Design review: a 78-residue minibinder against a DUF6794 domain-containing protein

The target is a DUF6794 domain-containing protein from Desulfobacterales, with this sequence: MNDISEKLPGNVDQAVDRLISELSLYDKSMIVNMSEEELIDLQFSVGEYIRKEFRLEENHDLMESCRSVSEVDEIHVGHASYTIIMQLWKSLHKVFIFKGV
The starting binder, which serves as the first baseline, has this sequence: MRFLRRRPSPRDRRARLAIFLLFRASYRISRALRERRPPDAGDVRTIRRMARYLLERSPSGEAREIARFFFDYLRRLA

Structure prediction before any mutation:
Amino acid sequence: MNDISEKLPGNVDQAVDRLISELSLYDKSMIVNMSEEELIDLQFSVGEYIRKEFRLEENHDLMESCRSVSEVDEIHVGHASYTIIMQLWKSLHKVFIFKGV
Amino acid sequence: MRFLRRRPSPRDRRARLAIFLLFRASYRISRALRERRPPDAGDVRTIRRMARYLLERSPSGEAREIARFFFDYLRRLA
């Protein structure tokens, strides 16, 4: 059964939660240790995965969520995947901070 | 699924910086419009210059896609 992959995230928070569930501890550690300026490097790996697996071109609700979070008036799918990566990075910082406390 | 890659080439790094600058300029223009101010000429210039660079120099189809989007964006602002 492969039904767990059929439901697409409808907003940035759901997309981030799904990525967190799919990332290895190694990948999470690598991402959390990147600087904000380095996150664009992930656009061509994690961003490609997001575009394909979340069907960004067709996922209107997720695209509008990305536009709203990024605060731009018009958004390209590459900017949308970057926005999800930025929010993932921020969420991972919260998770690692709680573990350290 | 493996997400992390080894260090990008200098050419890839320059393209990634250009894309980052496009996204930042887009944010700044969008903020100006929300605040009922005209777009800053420097931000418009950044978009034009970086999008042109990507169209002329980038090996990546996505980078060229982004560049074409931003040229169209500038036309809509005019």
All structures and binding outcomes described here are computed by models; none has been measured in a laboratory.

Trial 1. The edits are M1S, in the loop that opens the binder, and R16L, on its first helix. In the baseline, binder Met1 packs against target Tyr49, while binder Arg16 lies along target Ile40, Asp41 and Phe44 and forms a salt bridge with Asp41. Modeling suggests that, upon M1S and R16L together, the binder gains affinity for the target, so both edits are carried forward. Ser1 now hydrogen-bonds to target Asp27, and Leu16 packs on target Ile40, Gln43 and Phe44. Binder Pro8, Asp12 and Phe20 also pick up contacts with target Asp41, Phe44 and Ile40 respectively. A likely reason is that an uncharged side chain suits Ile40 and Phe44 better than Arg does, even at the price of a salt bridge, though the share owed to M1S is unknown.

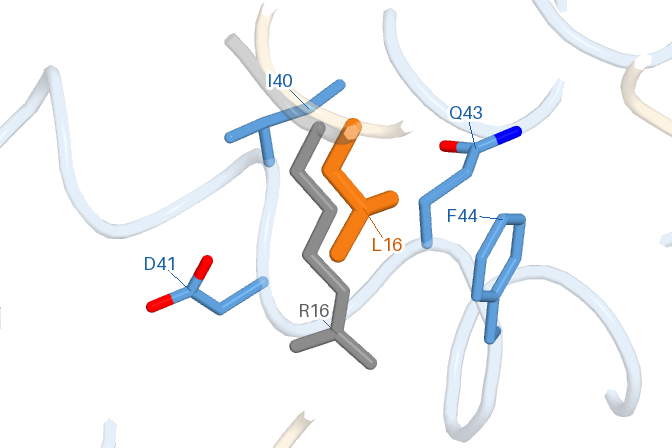
Close-up of R16L, with the old side chain in gray, the new one in orange and the target's Ile40, Asp41, Gln43 and Phe44 in blue. The close-ups each come from a single predicted structure, whose polar contacts are dashed; the discussion ignores those that don't recur across predictions.

Trial 2. The edits are F3Y, in the opening loop, and S30R, toward the end of the first helix. Binder Phe3 packs on target Leu23, Val46 and Tyr49. Binder Ser30 sits against target Val72 and Asp73, and its side chain hydrogen-bonds to both the backbone and the side chain of Asp73. Against the target, the F3Y and S30R variant is predicted to perform far worse than the baseline, which stays in place. The model does not settle on a reliable placement for this variant, so no new contacts can be read. Arg is much bulkier than Ser, which may cost the close fit at Asp73, but the two edits are not separated.

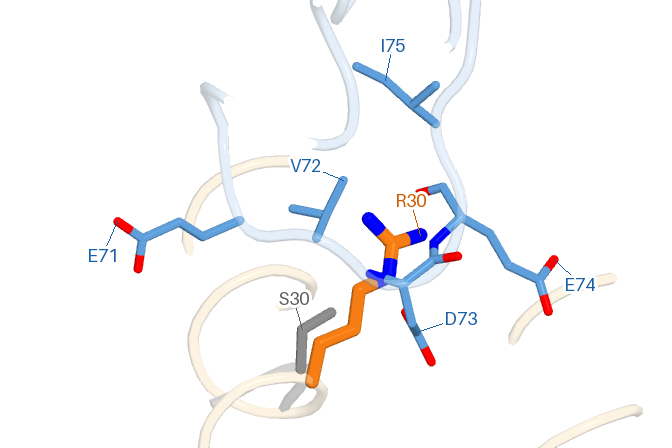
Close-up of S30R, with the variant laid onto the earlier design's pose beside the target's Glu71, Val72, Asp73, Glu74 and Ile75.

Trial 3. The edits are F3L and R6G, both in the opening loop. Binder Phe3 has the same three target neighbors as before, Leu23, Val46 and Tyr49; binder Arg6 has no lasting contact with the target. The predicted verdict on F3L with R6G is unchanged binding, and the baseline is kept. Leu3 still packs on target Leu23 and Tyr49 but gives up Val46, while binder Phe23 gains a contact with target Ile40. Leu and Phe are both hydrophobic, which probably lets one stand in for the other here.

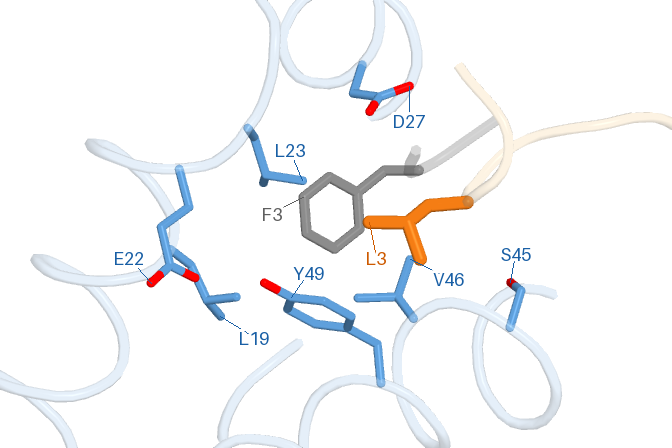
Close-up of F3L, with the target's Leu19, Glu22, Leu23, Asp27, Ser45, Val46 and Tyr49.

Trial 4. The edits are L4K, in the opening loop, and R76H, near the end of the third helix. Binder Leu4 packs on target Met30, and binder Arg76 packs on target Glu74 and forms a salt bridge with it. Modeling suggests that, upon L4K and R76H, the binder loses a great deal of affinity for the target, and the baseline stands. Neither Lys4 nor His76 keeps a steady target contact. Nearby, binder Ser30 and Tyr73 each lose a hydrogen bond to target Asp73, and binder Phe69 lets go of target Ile75. A charged Lys is a poor match for Met30, and His carries less positive charge than Arg to offer Glu74; either could contribute.

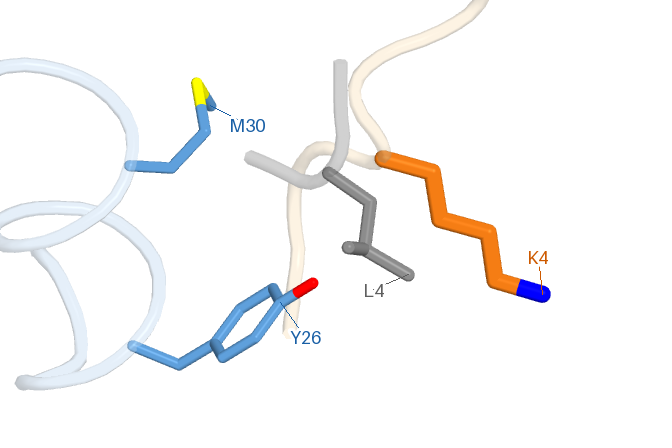
Close-up of L4K, with the target's Tyr26 and Met30.

Trial 5. The edits are F3D, in the opening loop, and E65S, on the third helix. Binder Phe3 packs on target Leu23, Val46 and Tyr49, while binder Glu65 forms a salt bridge with target Arg51 and lies near the like-charged target Glu57. Against the target, the F3D and E65S variant is predicted to perform far worse than the baseline, which is unchanged. Asp3 has only a marginal contact with target Ser45. Ser65 hydrogen-bonds to target His76 but cannot replace the salt bridge. Binder Leu16 and Glu62 lose contacts with target Gln43, and binder Ile19 loses Phe44, although binder Arg5 gains Tyr26. Placing a charge where a hydrophobic ring had packed is a plausible part of the loss.

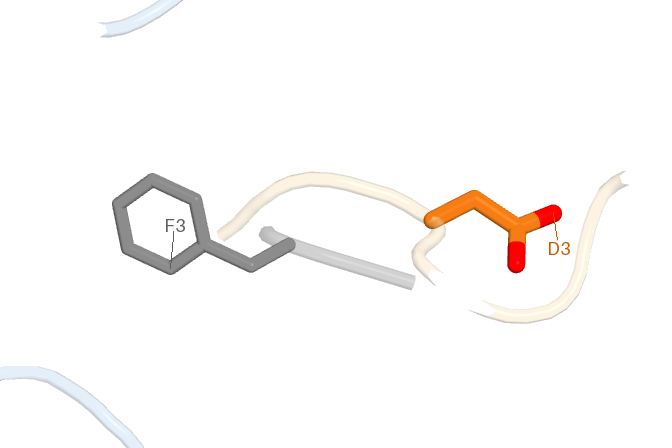
Close-up of F3D, with the old binder laid onto the new pose and no target residue near enough to be drawn.

Trial 6. The edits are F23Y, on the first helix, and E62F, on the third. Binder Phe23 packs on target Gly78, His79 and Tyr82; binder Glu62 hydrogen-bonds to target Gln43 and packs on Phe44. The predicted verdict on F23Y with E62F is unchanged binding, so neither edit is taken up. Tyr23 packs on target Ile40, His79 and Tyr82, and its side chain hydrogen-bonds to Gln43 and to the backbone of Gly78 and His79. Phe62 spreads over target Gln43, Phe44, Arg51, His76 and Gly78. Against this, binder Glu65 loses its salt bridge with target Arg51, Ile66 loses His76 and Ile19 loses Phe44. The gains and losses may simply offset each other.

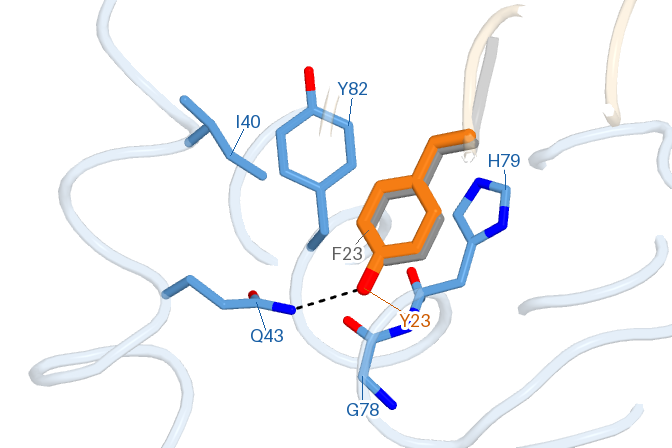
Close-up of F23Y, with the target's Ile40, Gln43, Gly78, His79 and Tyr82.

Trial 7. The edits are R2E, in the opening loop, and Y73M, on the third helix. Binder Arg2 only grazes target Tyr49. Binder Tyr73 hydrogen-bonds to target Asp73 and packs on Asp73 and Glu74. Modeling suggests that, upon R2E and Y73M, the binder loses much of its affinity for the target, and the baseline remains. The predicted placement is too uncertain to give new contacts. Met lacks the hydroxyl that Tyr can offer to Asp73, which may matter, but the effect of R2E is not isolated.

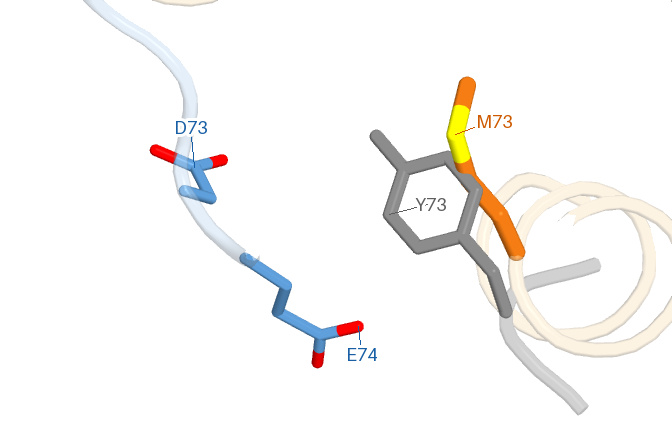
Close-up of Y73M, with the target's Asp73 and Glu74.

Trial 8. The edits are F23K, on the first helix, and F69T, on the third. Binder Phe23 packs on target Gly78, His79 and Tyr82, and binder Phe69 packs on target Glu74, Ile75 and His76. Against the target, the F23K and F69T variant is predicted to perform far worse than the baseline, which is retained. No dependable arrangement emerges from the model, so the new side chains cannot be assigned contacts. Both edits remove an aromatic ring from the interface, a likely source of the drop, though its division between them is unknown.

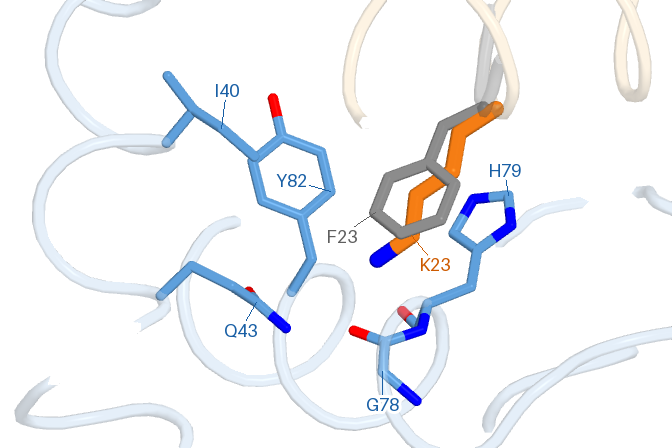
Close-up of F23K, with the variant laid onto the earlier design's pose beside the target's Ile40, Gln43, Gly78, His79 and Tyr82.

Trial 9. The edits are R5K, in the opening loop, and F69D, on the third helix. Binder Arg5 makes no lasting target contact, while binder Phe69 again packs on target Glu74, Ile75 and His76. The predicted verdict on R5K with F69D is strongly reduced binding, and the baseline does not move. Once more the variant's pose is unreliable and its contacts unreadable. Asp69 would bring a negative charge toward target Glu74 in place of a hydrophobic ring, a probable handicap, whereas R5K keeps its positive charge. The pair is still not separated.

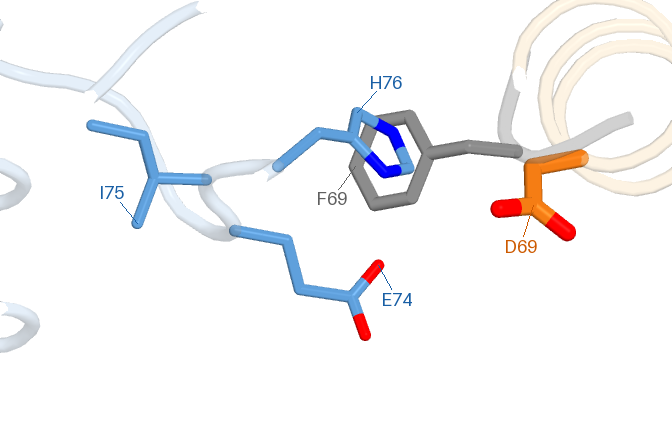
Close-up of F69D, with the target's Glu74, Ile75 and His76.

Trial 10. The edits are R5M, in the opening loop, and Y27N, on the first helix. Binder Arg5 has no steady target contact; binder Tyr27 packs on target Glu71. Modeling suggests that, upon R5M and Y27N, the binder loses affinity for the target, so the baseline is kept. Met5 does gain packing on target Met30, Ile31 and Leu42, and Asn27 hydrogen-bonds to target His79. However, binder Ser30 and Tyr73 both lose their hydrogen bonds to target Asp73, and Tyr73 no longer packs there. The weakened hold on Asp73 may outweigh the new contacts.

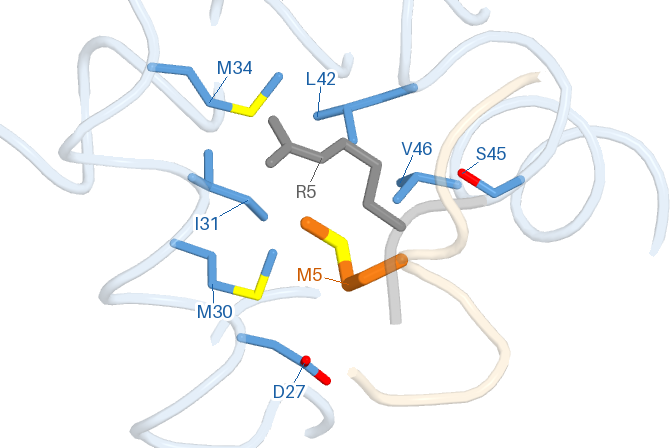
Close-up of R5M, with the target's Asp27, Met30, Ile31, Met34, Leu42, Ser45 and Val46.

Trial 11. The edits are F3Y, in the opening loop, and L33F, near the end of the first helix. Binder Phe3 packs on target Leu23, Val46 and Tyr49, and binder Leu33 lightly brushes target Asp73. Against the target, the F3Y and L33F variant is predicted to perform worse than the baseline, which carries on. Tyr3 is left with a faint contact with target Ser45, and Phe33 touches Asp73 no more firmly than Leu did. Binder Phe23 gains target Ile40, but Asp12 loses Phe44, Tyr73 loses its packing on Asp73, and Arg76 loses its packing on Glu74. Tyr's added polar group may suit the hydrophobic site around residue 3 poorly.

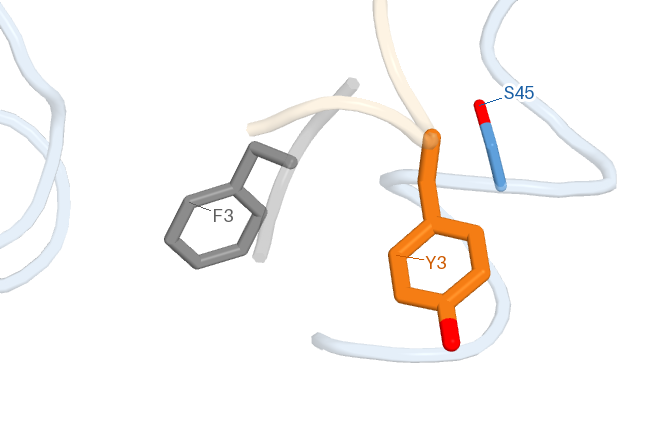
Close-up of F3Y, with the old binder laid onto the new pose beside the target's Ser45.

Trial 12. The edits are F20L, on the first helix, and S60H, in the loop before the third helix. Binder Phe20 packs on target Ile40, and binder Ser60 has only a slight contact with target Phe44. The predicted verdict on F20L with S60H is improved binding, and both edits join the baseline. Leu20 packs on target Ile40 and Tyr82, and His60 packs on Phe44. Binder Arg24 also forms a salt bridge with target Glu37, while Glu62 gives up its packing on Phe44. Swapping small Ser for aromatic His offers Phe44 a larger partner, a reasonable but partial explanation, since F20L comes with it.

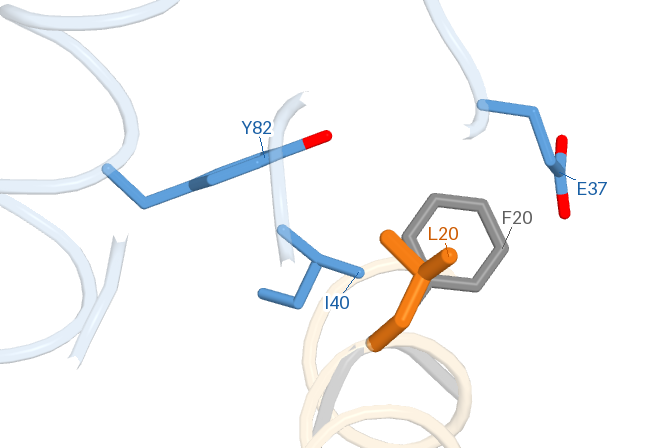
Close-up of F20L, with the target's Glu37, Ile40 and Tyr82.

Trial 13. The edits are P8A, in the opening loop, and L16F, on the first helix. Binder Pro8 packs on target Asp41, and binder Leu16 packs on target Ile40, Gln43 and Phe44. Modeling suggests that, upon P8A and L16F, the binder loses affinity for the target, and the baseline holds. Ala8 makes no steady contact. Phe16 packs on target Ile40, Asp41 and Phe44, and binder Glu62 regains Phe44, but Asp12 loses Phe44, Leu20 loses Ile40 and Arg24 loses its salt bridge with Glu37. The larger Phe16 may displace its neighbors, though P8A could also contribute.

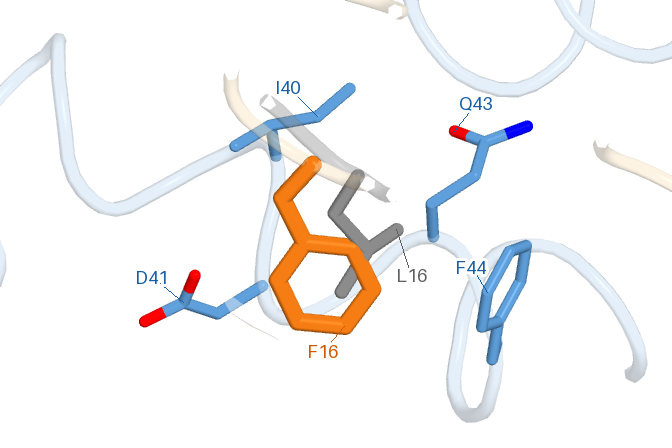
Close-up of L16F, with the target's Ile40, Asp41, Gln43 and Phe44.

Trial 14. The edits are Y27W, on the first helix, and I66A, on the third. Binder Tyr27 packs on target Glu71, and binder Ile66 packs on target His76. Against the target, the Y27W and I66A variant is predicted to perform worse than the baseline, which stays. Trp27 keeps the contact with Glu71, whereas Ala66 scarcely reaches His76, and binder Arg24 again loses its salt bridge with target Glu37. Ala's smaller side chain, with less surface to offer His76, is one likely factor.

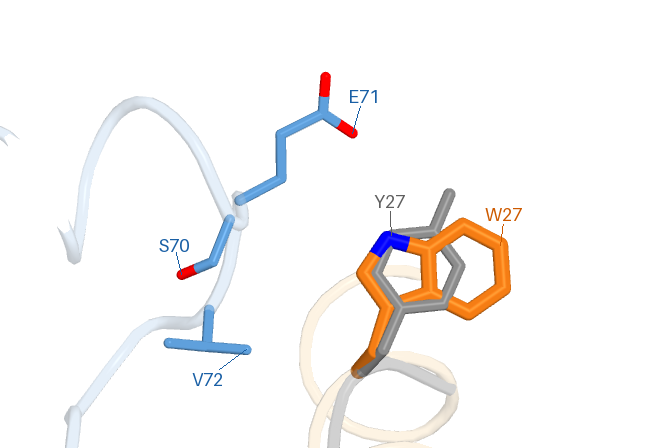
Close-up of Y27W, with the target's Ser70, Glu71 and Val72.

Trial 15. The edits are P8M, in the opening loop, and S30I, on the first helix. Binder Pro8 packs on target Asp41. Binder Ser30 packs on target Val72, and its side chain hydrogen-bonds to the backbone and side chain of Asp73. The predicted verdict on P8M with S30I is severely reduced binding, so the baseline is untouched. The model gives no trustworthy pose from which to read contacts. Ile cannot make Ser's hydrogen bonds and is bulkier, which probably hurts at Asp73, but P8M remains a possible contributor.

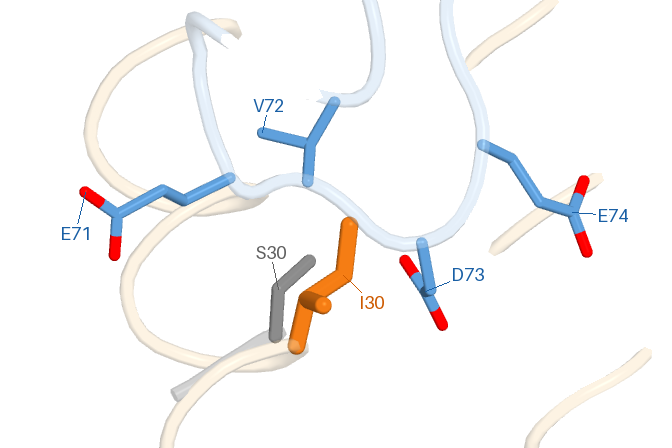
Close-up of S30I, with the variant laid onto the earlier design's pose beside the target's Glu71, Val72, Asp73 and Glu74.

Trial 16. The edits are L4Y, in the opening loop, and R13Q, early in the first helix. Binder Leu4 packs on target Met30; binder Arg13 packs on target Asp41 and forms a salt bridge with it. Modeling suggests that, upon L4Y and R13Q, the binder retains its affinity for the target, and the baseline is left as it is. Tyr4 shifts its packing to target Tyr26, and Gln13 makes no steady contact. The backbones of binder Arg2 and Phe3 each gain a hydrogen bond to target Asp27. These bonds may compensate for the lost salt bridge.

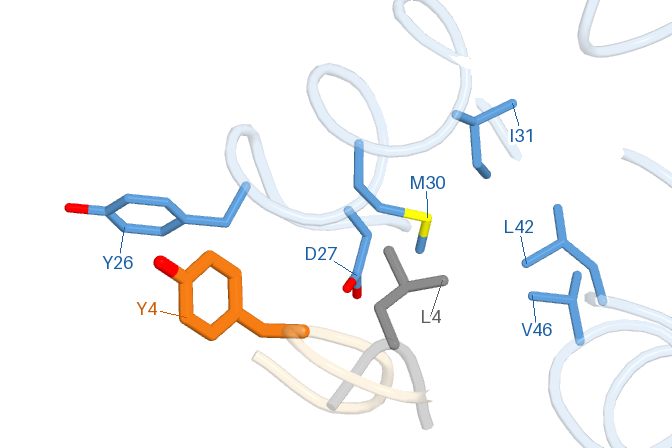
Close-up of L4Y, with the target's Tyr26, Asp27, Met30, Ile31, Leu42 and Val46.

Trial 17. The edits are I19V and F23W, both on the first helix. Binder Ile19 packs on target Phe44, and binder Phe23 packs on target Gly78, His79 and Tyr82. Against the target, the I19V and F23W variant is predicted to perform far worse than the baseline, which is kept. Trp23 holds all of Phe23's contacts and adds target Ile40, but Val19 has no steady contact. Binder His60 loses Phe44, Glu62 exchanges its hydrogen bond with target Gln43 for a salt bridge with Arg51, and Arg24 loses its salt bridge with Glu37; Pro8 gains Phe44. The shorter Val may weaken the hold on Phe44, yet the contacts do not fully explain so large a drop.

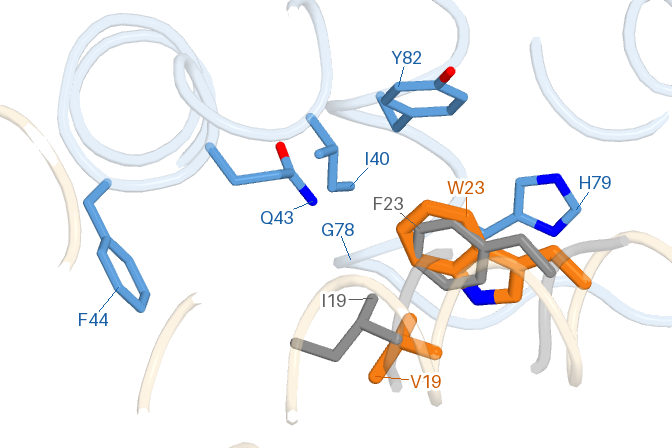
Close-up of F23W and I19V, with the target's Ile40, Gln43, Phe44, Gly78, His79 and Tyr82.

Trial 18. The edits are F3L, in the opening loop, and Y27E, on the first helix. Binder Phe3 packs on target Leu23 and Val46, and its backbone hydrogen-bonds to Ser45. Binder Tyr27 packs on target Glu71. The predicted verdict on F3L with Y27E is unchanged binding, and the baseline continues. Leu3 packs on target Val46 alone, while Glu27 packs on Val72 and His79 and hydrogen-bonds to His79. Binder Arg24 loses its salt bridge with target Glu37, apparently without a net cost here. The new polar contact at His79 may balance what is lost.

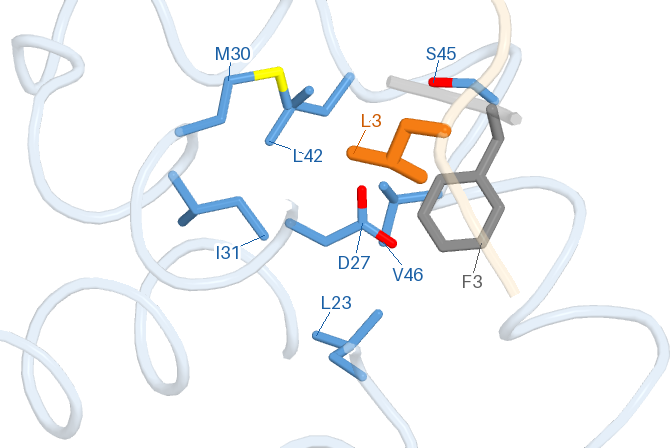
Close-up of F3L, with the target's Leu23, Asp27, Met30, Ile31, Leu42, Ser45 and Val46.

Trial 19. The edits are L16Q and Y27E, both on the first helix. Binder Leu16 packs on target Ile40, Gln43 and Phe44, and binder Tyr27 packs on target Glu71. Modeling suggests that, upon L16Q and Y27E, the binder retains its affinity for the target, so the baseline is not replaced. Gln16 packs on target Ile40, Asp41 and Phe44, and its side chain hydrogen-bonds to the backbone of Asp41. Glu27 again packs on Val72 and His79 and hydrogen-bonds to His79. Binder Ala15 gains target Phe44, and Glu62 gains a salt bridge with Arg51. The added polar contacts may make up for Leu16's lost hydrophobic packing.

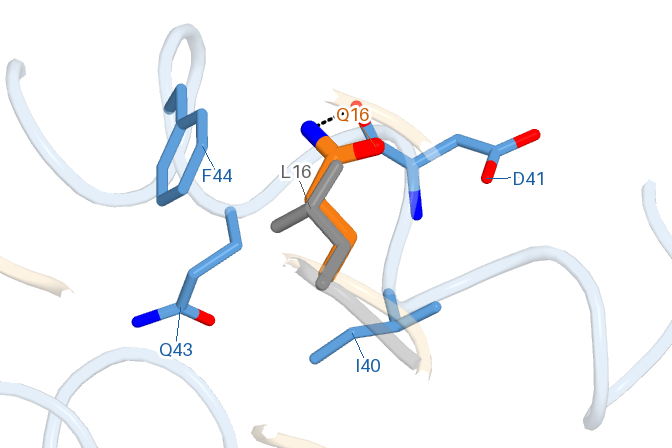
Close-up of L16Q, with the target's Ile40, Asp41, Gln43 and Phe44.

The best design overall is the baseline set in trial 12, which carries M1S, R16L, F20L and S60H and is predicted to bind far better than the starting binder: SRFLRRRPSPRDRRALLAILLLFRASYRISRALRERRPPDAGDVRTIRRMARYLLERSPHGEAREIARFFFDYLRRLA

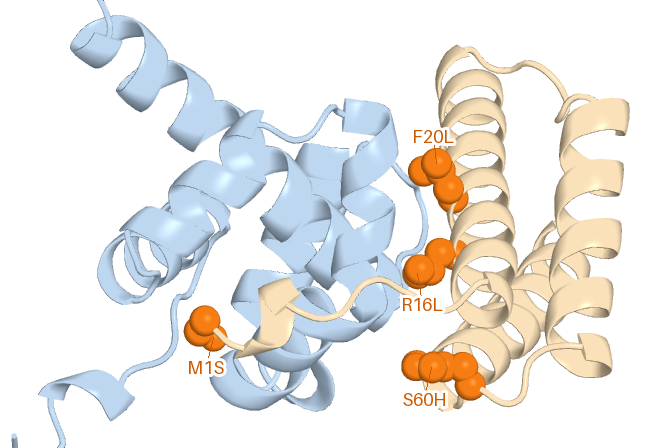
The whole final complex, with the target in pale blue, the binder in pale orange and the side chains that differ from the start as orange spheres.

What this target wants from a binder, as far as the predictions go, is a hydrophobic core flanked by well-placed polar contacts. On the first helix, they favor an uncharged residue at position 16 against target Ile40 and Phe44: Leu arrives in an improving pair, Gln holds level, and Phe appears in a weaker pair. Leu20 and His60 extend this patch, though their separate worth is untested.

At position 3, the predictions favor hydrophobic Phe or Leu near target Leu23 and Val46; both pairs with Tyr and the one with Asp fare worse. Position 4 accepts Leu or Tyr, while Lys appears in a large loss. At position 23, Phe and Tyr both serve against target His79 and Tyr82, while the pairs containing Lys or Trp fall sharply. Phe69 is best left aromatic beside target Ile75 and His76, since the pairs with Thr and Asp both fail badly in the model.

Around target Asp73 and Glu74, the predictions favor keeping small, hydrogen-bonding Ser30, along with Tyr73 and the positive Arg76. Every pair that changes one of these is predicted to be far worse, though none isolates the edit. Position 27 is more forgiving: Glu is level in two pairs, while Asn and Trp occur in weaker ones.

Not every salt bridge is worth defending. Those from binder Arg16 and Arg13 to target Asp41, and from Arg24 to Glu37, can each disappear in a variant that holds level or improves. The predictions advise against placing charge in the hydrophobic contacts, bulk at Ser30, or trust in a new contact alone, since several variants gain contacts and still lose predicted affinity.